Engineer: What surface of the target does the binder cover?

Analyst: A mostly helical, largely hydrophobic face in the C-terminal part of a death-on-curing family toxin, from a Vibrionaceae type II toxin-antitoxin system. Every structure and effect described here is computed, not measured.

Engineer: The target sequence is MSELLFLDALDIQEIHDAILESEPGLKGMNSDKLEAVAGRVKNIYSYSDEIDTAFSLAAHYAVAIAKGHAFADGNKRTAFVSLVTVLDINGFPVPEKISETIMNSDSWADIMVKVAEGTINAKLLTSTVALTYMVGAFGVGIAGIAQIMSNK

The starting minibinder, our first working design, is SPLTAKEYIEIRMKGIKKDLDEFLKNHADDDPDDIETQAVILGLTLAYNIFAELLKKVEDDGDDVDFFA

Structure prediction before any mutation:
């Protein structure tokens, strides 16, 4: 059984700062809230059975970051990129151009608003992302198809 | 002969739409708060919309399909 790989607060901060390097937004951060975000995910893993796959781990990071308000701007974008990063480091790659397409989509924005409001919880988000990944929209199945279809 | 990227994406979208429509029909009486029902609707809807955005990029950009690098 492979061990799940986690993000610490510094990893999440680096993701956020990279986003704001390429996009406009205020760079402010609350370090206590950021540590609380990372700690919450580890506590859920340690004291419950809610986190048992890459998808449940990724979903819990997205929920914790979106609701945690550690950053002045970019909490939802940081939540999404952290979700994709967790999937990738745990064996479920999401190509960068696909993640950019998803992040900028109205459908994902609506999901993240509902996550921040609490109407989509981590369990629902886990299953939603896992299904979307498995039908190939997040990456791996599409990667093989794009190679077949390439005219280069 | 192999399918173009456009043709393949269109086939996937059609299949996803068919599956979503059948699921909605077959689960019309489900509890609206049922997590598995919500996950299927949200997941297939998101997948369809992602493929639709990819189709738009293929149509606008021609053969530039380095989405997976």

How do they meet?

Analyst: The binder's second helix supplies most contacts, helped by its first helix and both terminal loops. Residues numbered up to 69 here are the binder's, and those from 95 onward are the target's.

Engineer: What's the binding verdict on I50F+F51Y+V65E?

Analyst: Much weaker predicted binding, with no reliable pose. In the second helix, I50 nestles against target I102, A137 and F138, and F51 against A137 and I142. Enlarging both may crowd that patch, though loop residue V65, which has no stable contact, changes too.

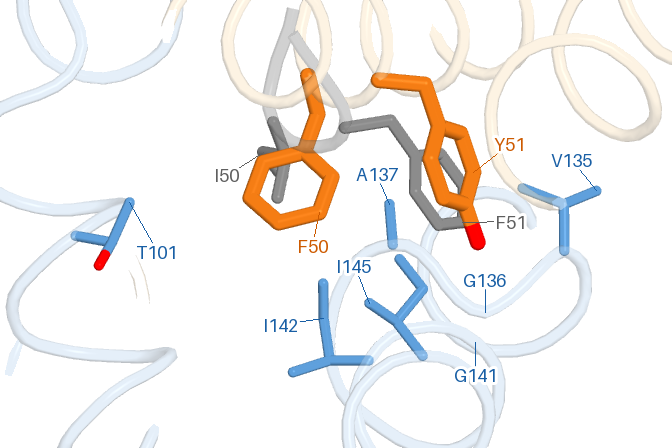
I50F and F51Y near target A137 and I142, with old side chains gray, new ones orange and target residues blue. The close-ups each come from a single predicted structure, whose polar contacts are dashed; the text counts only contacts that most of the models share.

Engineer: Following V40K+N49L, how does the binder compare with the working design?

Analyst: It is predicted to bind worse. K40 leans on target L131 more than valine does, but leucine cannot keep N49's hydrogen bond to target S107, a plausible cost. F51 also loses I142.

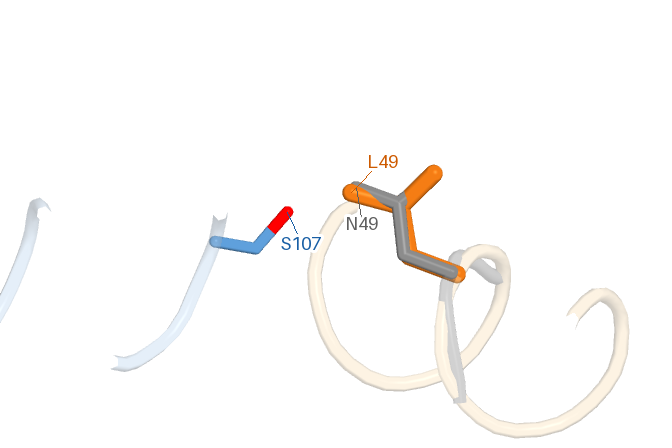
N49L beside target S107.

Engineer: Explain what T4V+L42S+G43I does to binding.

Analyst: It severely impairs predicted binding, and no dependable pose emerges. L42 covers target I120, L124 and T128, which serine is probably too small and polar to do. G43's backbone hydrogen-bonds to T132, so isoleucine may not fit there. T4 only grazes M149.

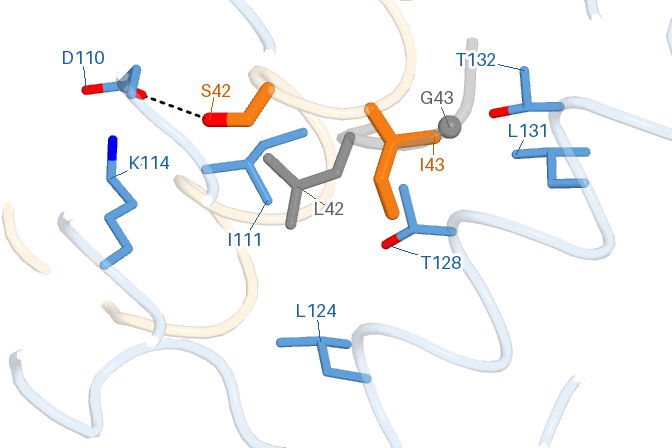
G43I and L42S near target L124, T128 and T132.

Engineer: Hypothetically, would L3F+R12M make binding worse or better?

Analyst: Worse, by prediction. The N-terminal loop loses L3's contact with target M149. In the first helix, R12 hydrogen-bonds to the backbone of V135, which methionine's side chain cannot do. Either loss could matter.

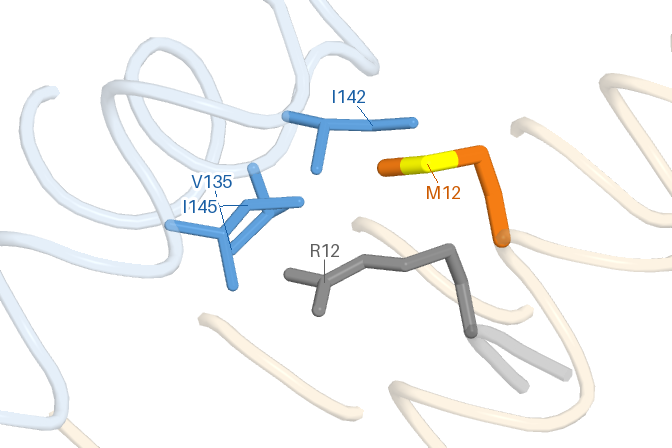
R12M near target V135.

Engineer: Would V40M+L54Q+D63S hurt how the binder sticks?

Analyst: No, likely no real effect in the model, so the working design stays. Q54 keeps leucine's contact with target I98 and adds a hydrogen bond to T101, M40 rests on L131, and position 63 stays clear. The pose shifts, with E53 gaining S105 and F51 losing I142, so gains and losses may cancel.

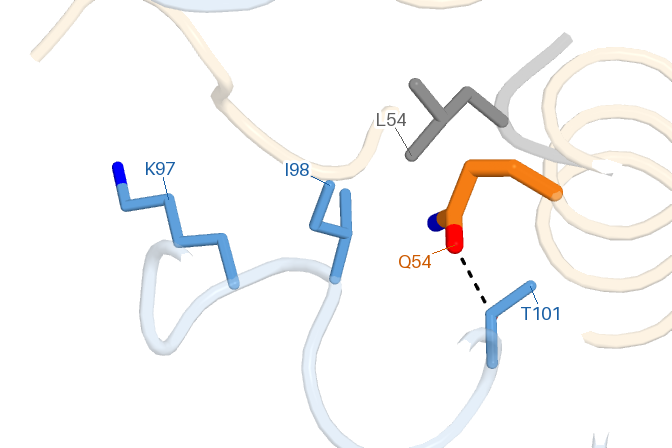
L54Q near target I98 and T101.

Engineer: What's the verdict on R12K+I50K+K57R?

Analyst: Far weaker predicted binding, without a credible pose. I suspect I50K, which puts a charge where isoleucine meets hydrophobic I102, A137 and F138. The other swaps preserve charge, but none is tested alone.

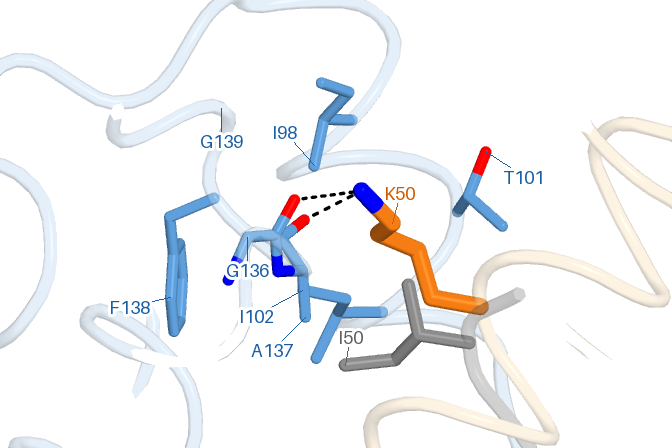
I50K near target I102, A137 and F138.

Engineer: How does L3D+A5L+L54V+F68M compare with the working design?

Analyst: It binds worse in the prediction. F68, in the C-terminal loop, spans target P95, I98, I142, A143 and A146, whereas methionine rests only on I145. V54 trades I98 for T101, and D3 and L5 merely brush I148. New contacts, including I50 with W108, apparently don't make up for this and for G43's lost hydrogen bond.

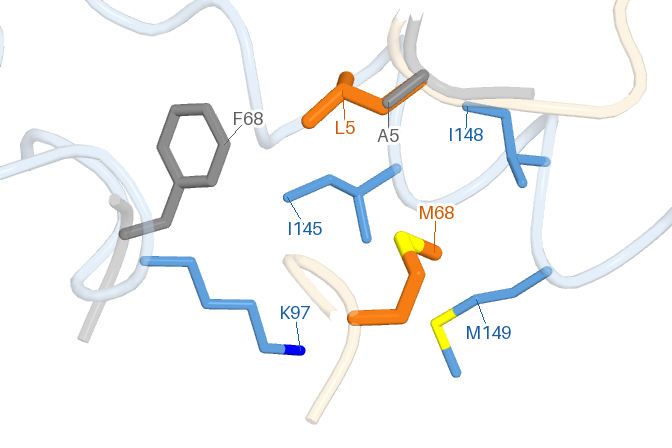
F68M and A5L near target I145, I148 and M149, with the old binder laid onto the new pose.

Engineer: Explain the effect of A5L+Y8L+R12T+F67M.

Analyst: It greatly impairs modelled binding, leaving the pose uncertain. Y8 lies against target I145 and M149, R12 reaches V135, and F67 rests on K97. Shortening both 8 and 12 may loosen the first helix's hold, though four swaps blur the cause.

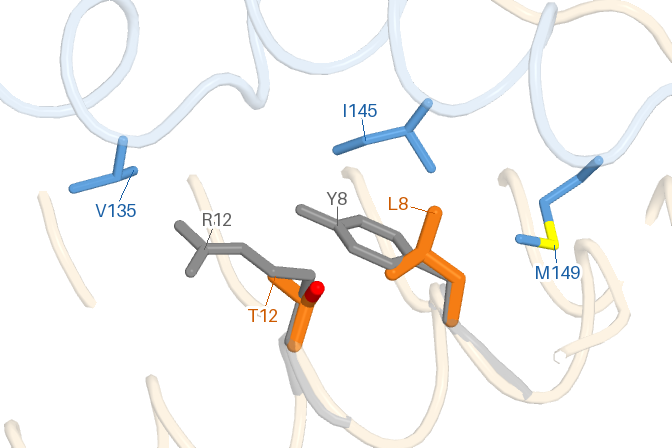
Y8L and R12T near target V135, I145 and M149, with the variant laid onto the earlier pose.

Engineer: Would L3Q+L42I+D63E+D64E make binding worse or better?

Analyst: The prediction is worse. I42 keeps target L124 and T128 but loses I120, suggesting that shape matters here as well as hydrophobicity. Q3 gives up leucine's packing on M149, and the two glutamates add next to no contact.

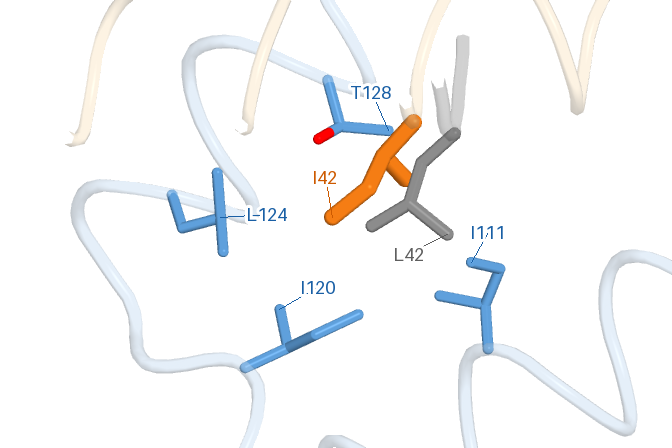
L42I near target I120, L124 and T128.

Engineer: Would A39P+I50V+K57R hurt binding?

Analyst: Yes, it's predicted to hurt. That is despite R57 forming a salt bridge with target E100 and hydrogen bonds to T101 and the K97 backbone, and P39 adding L124. The smaller V50 loses F138, and F51 loses I142. Poorer hydrophobic filling, or proline straining the helix, may outweigh the gains.

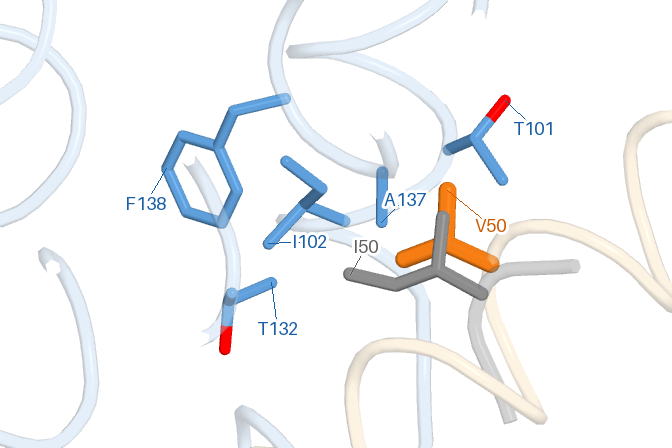
I50V near target I102, A137 and F138.

Engineer: What's the verdict on L24I+N49D+D61E?

Analyst: Stronger predicted binding, and this becomes the working design. D49 keeps the hydrogen bond to target S107 and now packs against it too, and a carboxylate is a good partner for a serine hydroxyl. Positions 24 and 61 have no stable target contact before or after, so N49D is the likeliest contributor, though it isn't isolated.

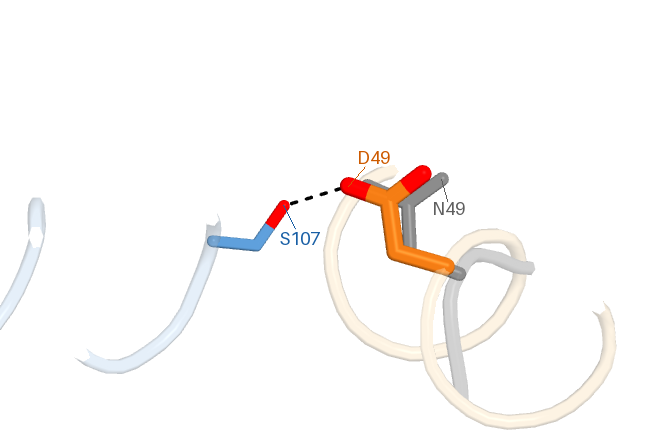
N49D beside target S107.

Engineer: Following L44I+D49A, how does the binder compare?

Analyst: It is expected to bind far worse, with no trustworthy pose. Alanine removes the group that hydrogen-bonds to target S107, echoing N49L. Isoleucine's branching near the backbone may also disturb the fit that L44 has with L131.

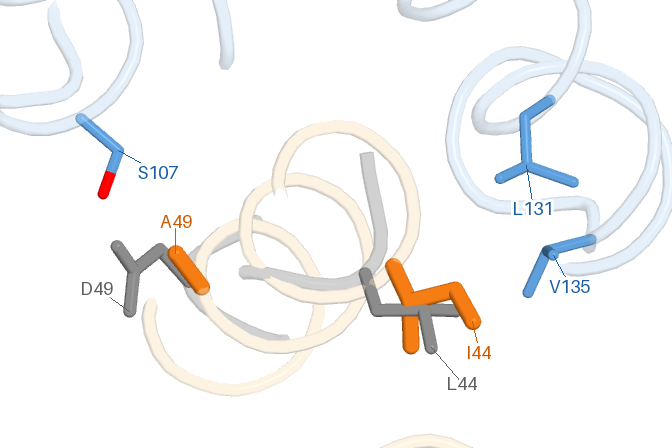
L44I and D49A near target L131 and S107.

Engineer: Explain what T4L+R12I+E53L does.

Analyst: It sharply impairs predicted binding, and the model finds no convincing pose. Isoleucine cannot supply R12's hydrogen bond to target V135, and leucine replaces E53's charged side chain against polar T101. Either could be responsible, while T4 is only peripheral.

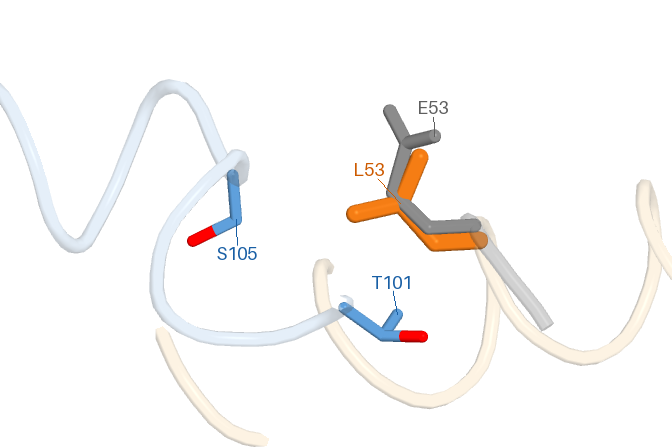
E53L near target T101 and S105.

Engineer: Hypothetically, is L3N+F51Y worse or better?

Analyst: Neither, by prediction, so it isn't kept. Y51 retains target G136 and A137 and hydrogen-bonds to the G136 backbone, but loses I142. Position 3 stays marginal, while P2 gains I148 and Y8 bonds to the G141 backbone. Tyrosine seems tolerable at 51, which points toward I50F in the first variant.

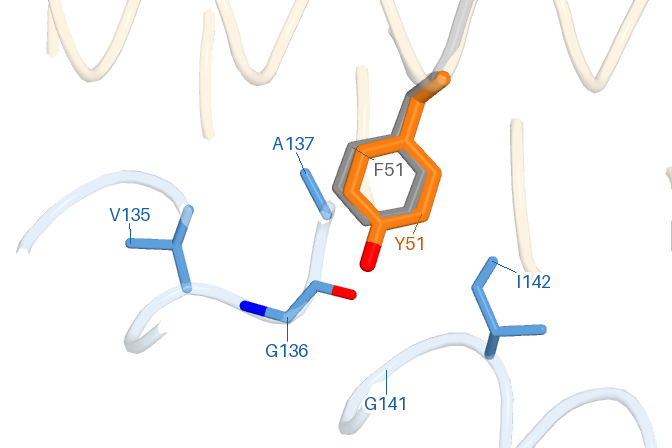
F51Y near target G136, A137 and I142.

Engineer: Would A39E+L44E+L46Y hurt binding?

Analyst: Yes, it's predicted to hurt badly, with no reliable pose remaining. A39 sits against target S127, L44 against L131, and L46 against S107, W108 and T132. Two new charges and a bulky ring probably don't suit this close-fitting stretch of helix.

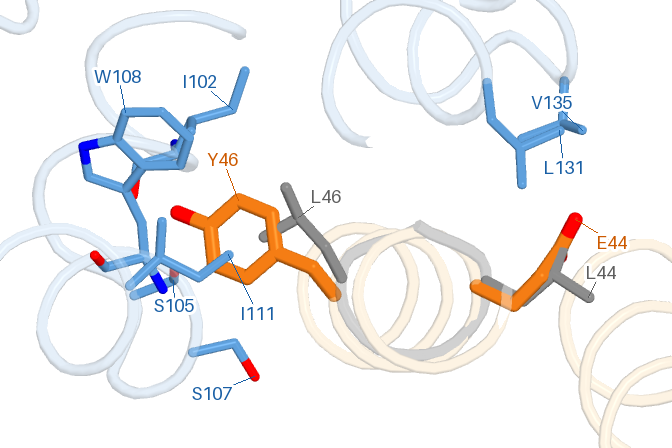
L46Y and L44E near target W108 and L131, with the variant laid onto the earlier pose.

Engineer: What's the verdict on R12K+T37K+F67L+A69N?

Analyst: Stronger binding is predicted, and all four swaps join the working design. K12 preserves the hydrogen bond to target V135, so lysine can serve there. K37 has no stable contact, L67 touches lightly, and N69 lacks alanine's backbone bond to K97. The pose shifts, and Y8, I35 and F68 each lose a contact, so the contacts don't explain the gain.

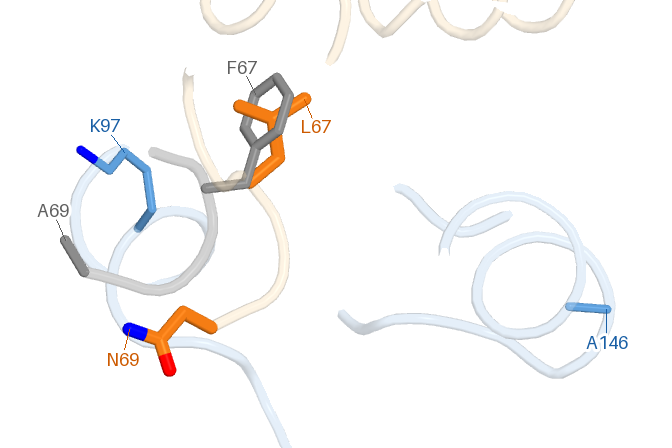
F67L and A69N near target K97 and A146.

Engineer: Following L54M+L67V, how does the binder compare?

Analyst: It is predicted to bind better, and both swaps carry forward. L54 lies against target T101 in the working design, whereas M54 reaches hydrophobic I98, and K57 goes from packing on T101 to hydrogen-bonding with it. Methionine's flexible length may allow that fit, though V67, which skims K97 and I98, could contribute.

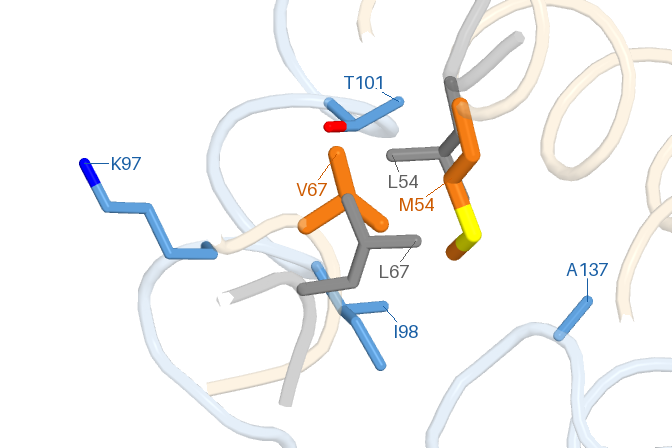
L54M and L67V near target K97, I98 and T101.

Engineer: Explain what D66N+V67L does to binding.

Analyst: It impairs predicted binding, so it is dropped. Both loop positions lose their light contact with target K97, position 67 also leaves I98, and Y8 loses G144. Removing a negative charge near that lysine may matter, but the return to leucine could too.

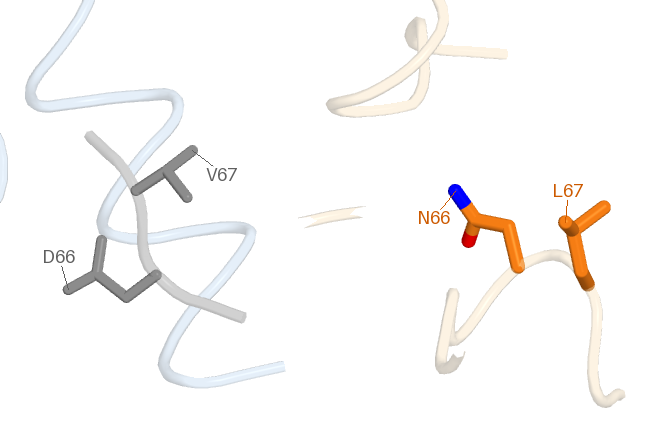
V67L and D66N, with the old binder laid onto the new pose and no target residue close enough to draw.

Engineer: Which design comes out best overall?

Analyst: The one carrying R12K+L24I+T37K+N49D+L54M+D61E+F67V+A69N relative to the start. Its predicted binding is far better, and its modelled interface is confident. Its sequence is SPLTAKEYIEIKMKGIKKDLDEFIKNHADDDPDDIEKQAVILGLTLAYDIFAEMLKKVEDEGDDVDVFN

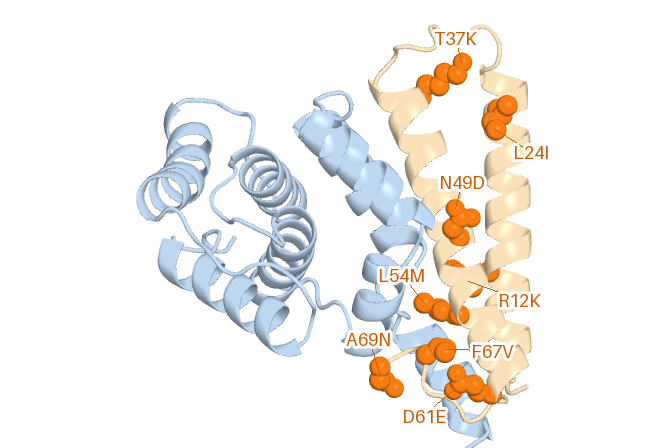
The whole final complex, with the target pale blue, the binder pale orange and side chains that differ from the start as orange spheres.

Engineer: So what does this target want from a binder?

Analyst: The predictions favor a second helix with well-fitted hydrophobic side chains: L42 on target L124 and T128, L44 on L131, L46 on W108 and I111, I50 on I102 and A137, an aromatic at 51 on G136 and A137, and M54 on I98. Small A39 and G43 sit close to S127 and T132.

Around that core, they favor a hydrogen-bonding side chain at 49, preferably aspartate, for S107, lysine or arginine at 12 for the V135 backbone, and K57 for T101. Y8 and F68 cover V140 and I148 in the final model, where N69 makes backbone bonds with E96 and K97.

Since every variant combines swaps, the cautions are inferences. The predictions argue against charges at 44 or 50, resizing I50, reshaping L42, adding bulk at 43 or 46, and removing the hydrogen bonds at 12 and 49.